# Side-chain replacements in a minibinder against a cyclic nucleotide-binding domain-containing protein

The target is a cyclic nucleotide-binding domain-containing protein.

Target sequence: MNTSVTSSILRALPAEHGERLMRSAREVSFPVGTRLFEEGRRADRFWIVRTGSVALDMRVPGRRAAVIETVGHNELVGWSWLFGPHTWHLGAEATSPVRAYEFDAEVVRAMCGADPALGMAVSQWVGDTVARRLRSARTRLLDMYAPYGSGSLR

Starting binder sequence: SEEIENALRQLVRFLREQVKKNPEAERGNGRYIYKLFAPFSEEEFERLLELLSEEDREFVRRLYRKYAGQ

Computed backbone of the complex, before any changes:
């Protein structure tokens, strides 16, 4: 296996941790329209997209699921697998043909438990995904006018 | 935004539990907490903390302050 290619996919992790993680992965393909997971189901697998796109969606009572984000090349498909109670808070569907690395979430969680340094690195890597979404939603989440600081002056 | 807010709560709680189980992890997680919130203004930071439980909020405040500039 080409170690440098594996490490470049997970560049946010130290190389030795990335190698260990990628050794647990296998390559999979999904036709367009495949549901990778459903909201409310157990988060027992996760993916990193190699090619294609995956839509993350949220169920709206009485309506079809609303797409809230699309993830592509080198992006993590979901993070609910890491945090207890390990239940998906979104659904995921391939919106194109997808090639991805697939991981067994229980195996990865066990690796993190057995090696605290790996666990910290993995949690921070997943946290970086959360942080990026938080920053990109910043204006909507925090009110467009919050950056001028008027709310905390007194 | 509800999904993003829930993700933030889960992440902070997870980090707090890690430090509780392993106090030696405080430095790494504290530096990460600072990194996570540093891009936000003080006002934005306070608004994000309002999304958290009291325990998680106090955890973030303590680590953010302690590991600032480290």
């Amino acid at each position: 296996m080409n170690t440098s290619v594996t490490s470049s996919i997970l560049r946010a992790l130290p190389a030795e941790h990335g190698e260990r993680l990628m050794r647990s992965a296998r390559e999979v393909s999904f036709p367009v329209g495949t549901r990778l997971f459903e909201e409310g189901r157990r988060a027992d697998r996760f993916w990193i997209v190699r090619t294609g796109s995956v839509a993350l969606d949220m169920r709206v009572p009485g309506r079809r699921a609303a797409v809230i984000e699309t993830v592509g090349h080198n992006e993590l498909v979901g993070w609910s697998w890491l945090f207890g109670p390990h239940t998906w808070h979104l659904g995921a569907e391939a919106t194109s043909p997808v090639r991805a690395y697939e991981f067994d979430a229980e195996v990865v969680r066990a690796m993190c438990g057995a090696d605290p340094a790996l666990g910290m690195a993995v949690s921070q890597w997943v946290g970086d995904t959360v942080a990026r979404r938080l920053r990109s939603a910043r204006t909507r989440l925090l009110d467009m006018y919050a950056p001028y600081g008027s709310g905390s002056l007194r | 935004s509800e999904e993003i807010e829930n993700a933030l709560r889960q992440l902070v709680r997870f980090l707090r539990e890690q430090v509780k189980k392993n106090p030696e992890a405080e430095r790494g997680n504290g530096r990460y907490i600072y990194k996570l919130f540093a891009p936000f203004s003080e006002e934005e930071f306070e608004r994000l903390l309002e999304l958290l439980s009291e325990e998680d909020r106090e955890f973030v405040r303590r680590l953010y302050r302690k590991y600032a500039g480290q």

All structures and binding outcomes here are computational estimates, and none has been measured.

## 1. N6Y

The binder replacement N6Y is predicted to leave binding about the same as in the reference, the best design so far, which is initially the starting sequence. N6, in the binder's first helix, has no consistent partner. Tyrosine reaches target H89 and the binder shifts, bringing its E44 closer against target R138. These added contacts yield no clear benefit, so N6 stays.

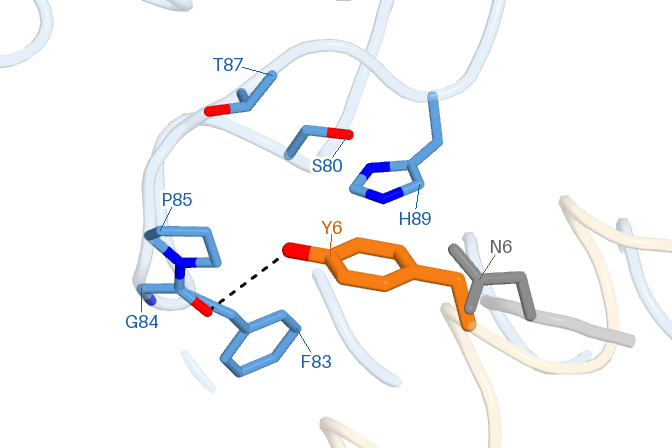
N6Y near target F83, G84 and H89, with the old side chain gray, the new one orange and target residues blue. Only one of the repeated predictions is pictured each time, with dashes for its possible hydrogen bonds; the text counts only contacts that most of the models share.

## 2. I4V

Shortening binder I4 to valine is predicted to weaken binding. The isoleucine, also in helix 1, rests against target L134, whereas the mutant cannot be placed reliably on the target. Valine is just one carbon smaller, which suggests that this hydrophobic contact needs the extra reach. The reference keeps I4.

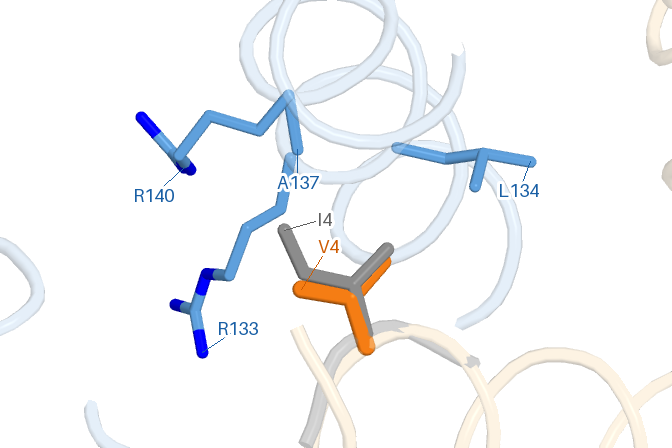
I4V beside target R133, L134 and A137.

## 3. K35R

K35R is computed to be roughly neutral. From binder helix 2, K35 forms a salt bridge with target D128. Arginine preserves the positive charge, but the mutant's position is too uncertain to tell whether the bridge survives. The replacement is not adopted.

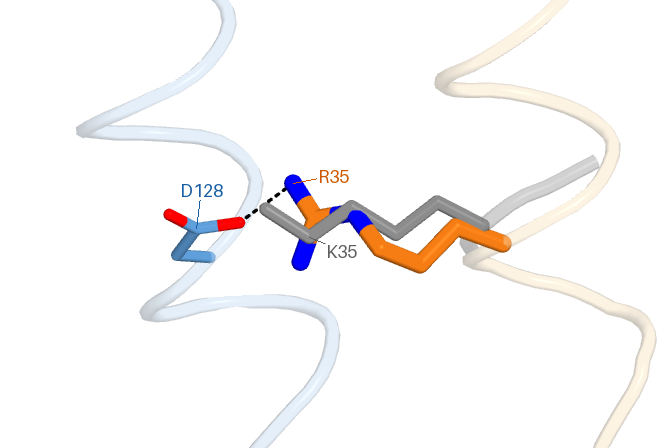
K35R near target D128.

## 4. E44L

The mutant E44L is predicted to destabilize the complex. E44, in binder helix 3, pairs its charge with target R138 and lies against target L142. Leucine could supply nonpolar contact but cannot form the salt bridge, a likely reason for the loss. No dependable binding arrangement emerges, and E44 remains.

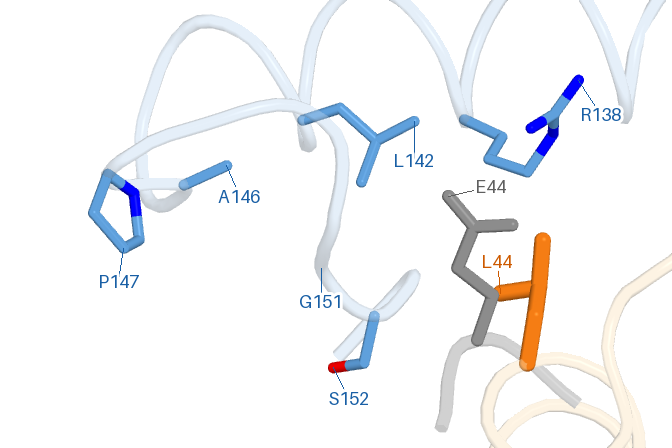
E44L next to target R138 and L142.

## 5. L8F and E44D

Together, L8F and E44D are computed to be unfavorable. Binder L8 shares target L134 with I4, and a phenyl ring may crowd that spot. Aspartate keeps the charge of E44 but may be too short to meet target R138 well. With the mutant's placement uncertain, neither explanation can be checked or either replacement singled out. Both are dropped.

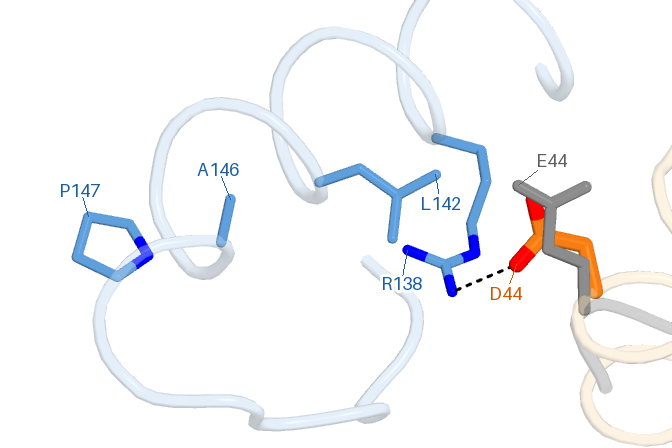
E44D near target R138 and L142.

## 6. L11P

Proline in place of binder L11 is predicted to weaken binding. The leucine sits against target F83, G127 and V130, and the mutant finds no well-defined fit. Proline removes much of that hydrophobic surface and lacks the backbone NH needed within a helix, so it probably disturbs helix 1 as well. L11 is retained.

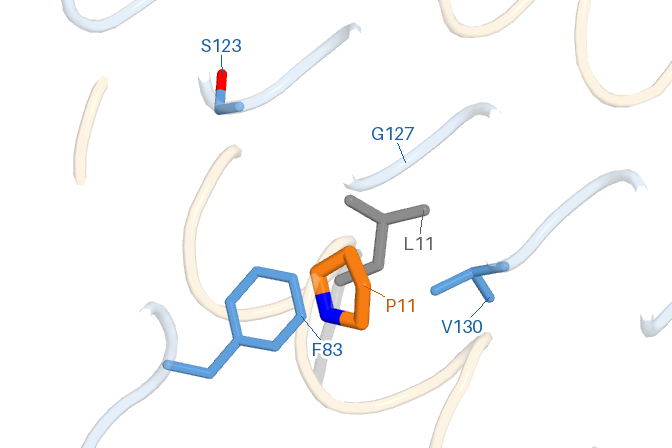
L11P laid onto the reference pose, among target F83, G127 and V130.

## 7. L36K

L36K is computed to be unfavorable. Binder L36, in helix 2, covers the small nonpolar side chain of target A131. How the lysine mutant would sit is unclear, but burying a charge here, close to target R135, would plausibly be costly. The reference is unchanged.

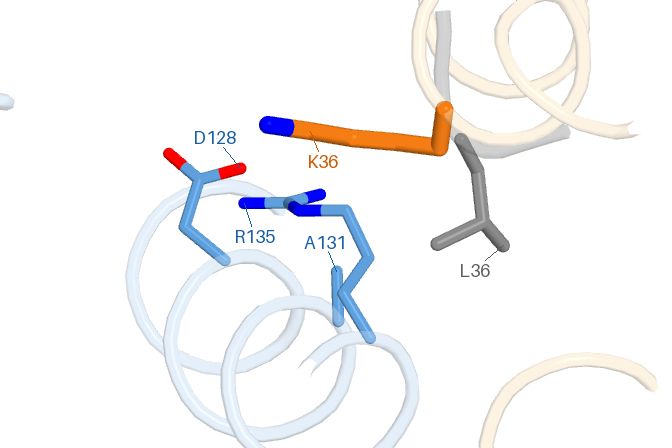
L36K laid onto the reference pose, near target D128, A131 and R135.

## 8. Y32K

The replacement Y32K is predicted to destabilize the complex. Binder Y32 lays its ring over target Q124 and G127, and hydrogen-bonds to D128 and the nearby target backbone. Lysine might pair with D128, yet the mutant has no trustworthy docked position. A flexible chain is probably a poor substitute for a flat ring over the shallow surface at a glycine. Y32 stays.

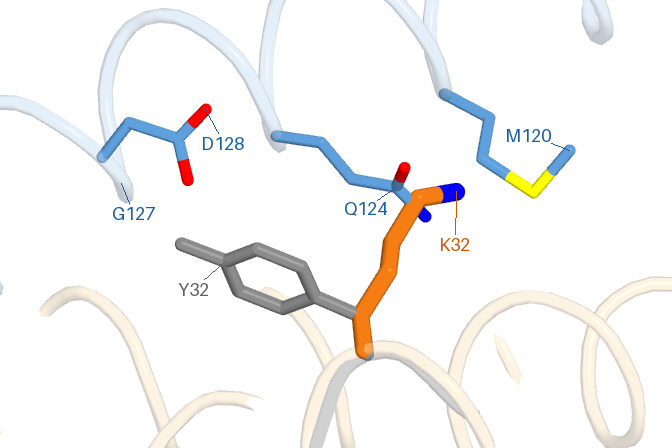
Y32K laid onto the reference pose, over target Q124, G127 and D128.

## 9. N22H and F40Y

Combining N22H with F40Y is predicted to strengthen binding greatly. Both lie in binder loops. N22 only grazes target P116, while histidine settles against it, as rings often do with proline. F40 contacts target L134, R135 and R138; tyrosine keeps L134 and R138 and adds a hydroxyl that may suit this partly polar patch. The gain cannot be divided between the replacements, and the double mutant becomes the reference.

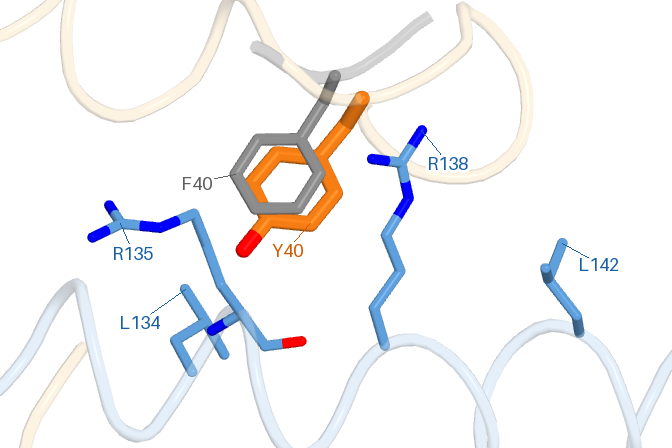
F40Y among target L134, R135, R138 and L142.

## 10. R47Y

With R47Y, binding is predicted to weaken. R47, in binder helix 3, just brushes target M144, and tyrosine instead leans on target Y145. That new aromatic contact does not explain the loss. The reference keeps R47.

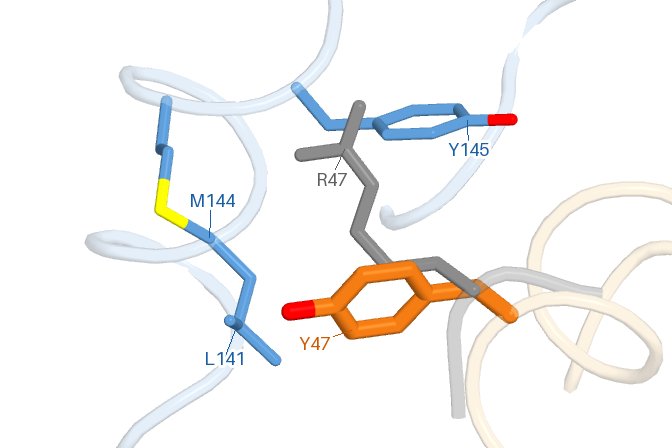
R47Y near target L141, M144 and Y145.

## 11. F14L

F14L is computed to be strongly favorable. In binder helix 1, F14 touches target L82, F83 and S123, and leucine keeps the hydrophobic pair while letting go of S123. Elsewhere, binder Q18 gains a hydrogen bond to the backbone of target G119, binder A25 meets target M120, and binder S1 meets target L141. The smaller side chain may let the binder seat more closely. This mutant is the new reference.

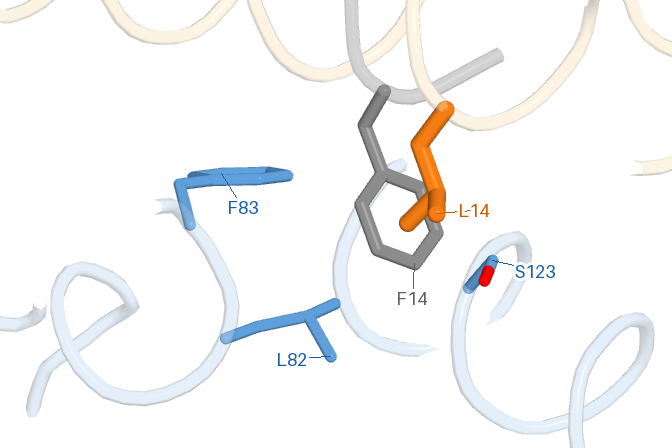
F14L beside target L82, F83 and S123.

## 12. E44L and R47F

The pair E44L and R47F is predicted to destabilize the complex severely. Binder L44 still touches target R138 and L142, but without a salt bridge. Binder R47, which in the current reference hydrogen-bonds to the backbone of target L142, gives way to a ring lying against target L141, M144 and Y145. Binder P39 also loses its backbone hydrogen bond to target R138 and its contact with R135, and binder S1 leaves target L141.

Nonpolar contact apparently cannot repay the lost polar interactions. This fits mutants 4 and 10, though each replacement's share is unknown. Neither is kept.

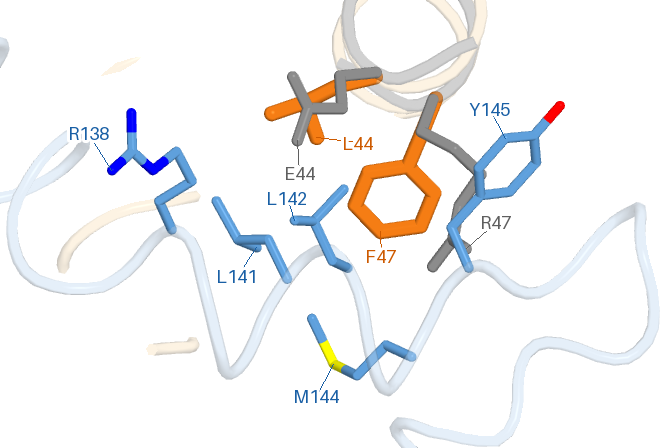
E44L and R47F near target R138, L141, L142, M144 and Y145.

## 13. A25L

Enlarging binder A25 to leucine is predicted to stabilize the complex. In helix 2, alanine reaches only target M120, whereas leucine spans both M120 and P116. Fuller coverage of this nonpolar patch probably outweighs the contact lost between binder P39 and target R135. A25L joins the reference.

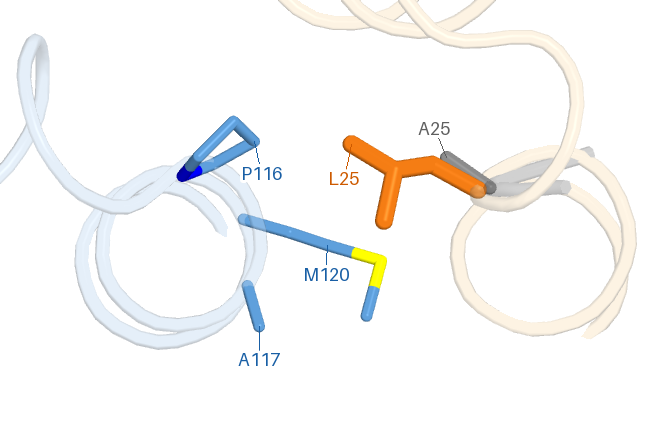
A25L next to target P116, A117 and M120.

## 14. L14V and N29L

The mutant carrying L14V and N29L is computed to be unfavorable. Valine at binder position 14 holds target F83 but no longer reaches L82. In binder helix 2, leucine at 29 preserves the contact with target M120 but cannot make the asparagine's hydrogen bond to target Q124. The backbone bond from binder G28 to Q124 also disappears. Either replacement could be responsible, and both are discarded.

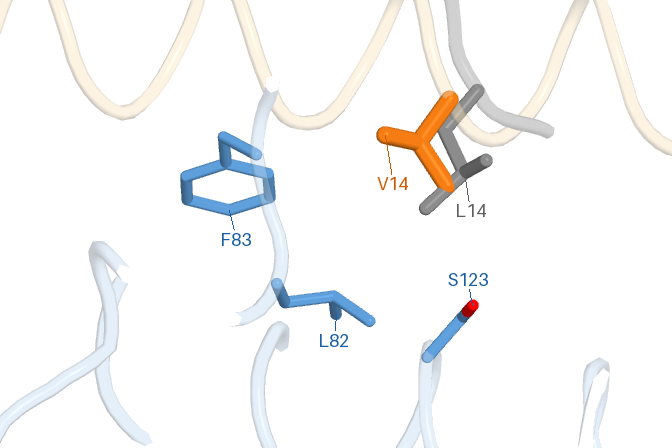
L14V beside target L82, F83 and S123.

## 15. E2S and E50Q

E2S with E50Q is predicted to make little difference to binding. Binder positions 2, in helix 1, and 50, in helix 3, have no lasting contact with the target before or after. That probably explains why removing their negative charges matters so little. The reference stands.

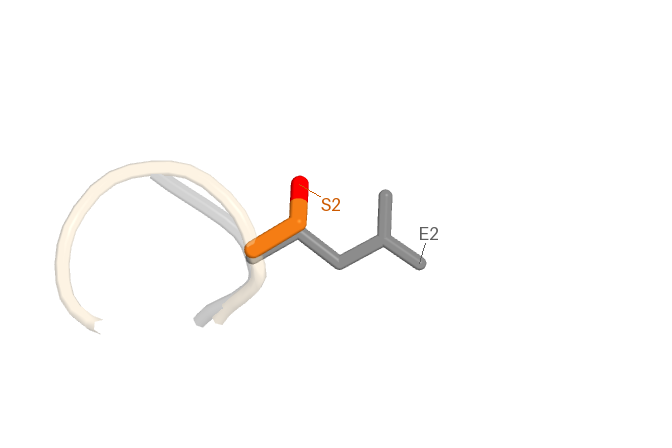
E2S, with no target residue close enough to be drawn.

## 16. E50Q

On its own, E50Q is computed to be essentially neutral. Neither side chain at binder position 50 engages the target. This suggests that mutant 15 does not hide a gain and a loss that cancel. E50 remains.

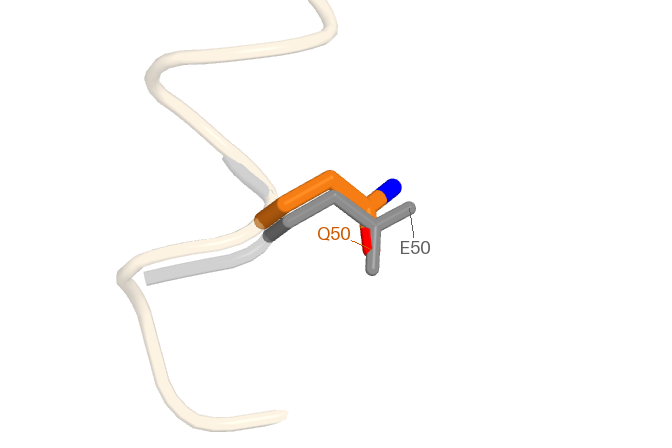
E50Q, with no target residue near enough to appear.

## 17. E2S and Y32F

Pairing E2S with Y32F is predicted to leave the complex about as stable as the reference. Binder position 2 again makes no regular contact. Binder F32 still covers target Q124 and G127, but the tyrosine's hydrogen bonds are gone. Meanwhile, binder L11 and P39 regain contact with target V130 and R135, respectively, and binder Y40 hydrogen-bonds to the R135 backbone.

Read alongside Y32K, this suggests that the ring matters more than its hydroxyl, although the other contacts may compensate. Neither replacement is carried forward.

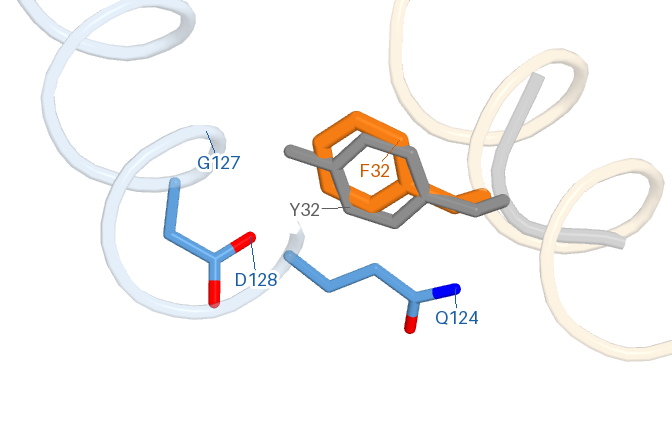
Y32F over target Q124, G127 and D128.

## The resulting design

The best design overall comes from mutant 13. It carries F14L, N22H, A25L and F40Y, has a confidently modelled interface, and is predicted to bind much more strongly than the starting sequence.

Final binder sequence: SEEIENALRQLVRLLREQVKKHPELERGNGRYIYKLFAPYSEEEFERLLELLSEEDREFVRRLYRKYAGQ

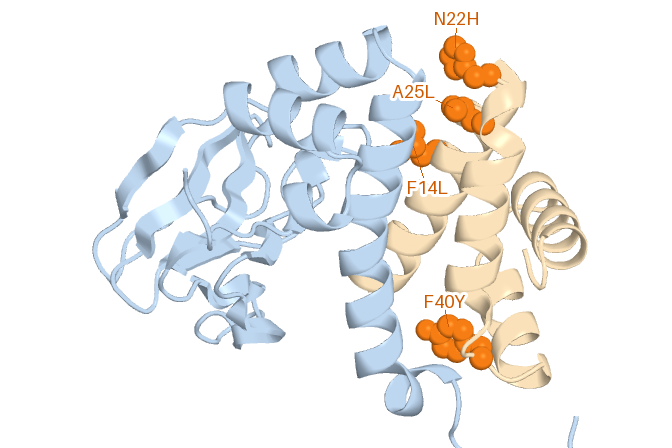
The whole final complex, with the target pale blue, the binder pale orange and side chains that differ from the start as orange spheres.

## What this target wants from a binder

The predictions favor well-fitted hydrophobic side chains along binder helix 1: I4 and L8 against target L134, L11 against target F83 and G127, and L14 against target L82 and F83. Size matters in both directions. Isoleucine is preferred to valine at 4, while leucine is preferred to phenylalanine at 14, where valine may be too short.

In binder helix 2, they favor leucine at 25 across target P116 and M120, an aromatic ring at 32 over target Q124 and G127, and leucine at 36 on target A131. In the binder's loops, histidine at 22 and tyrosine at 40 are favored as a pair, meeting target P116 and the L134–R138 patch, respectively.

The polar interactions that appear worth preserving are the salt bridge from binder E44 to target R138 and the hydrogen bonds from binder Q18, G28 and N29 to the target's G119–Q124 stretch, though those hydrogen bonds are never tested alone. The predictions disfavor proline at binder position 11, lysine at 32 or 36, leucine at 44 and aromatic rings at 47. The replacements tried at 2, 6, 35 and 50 offer no clear predicted gain.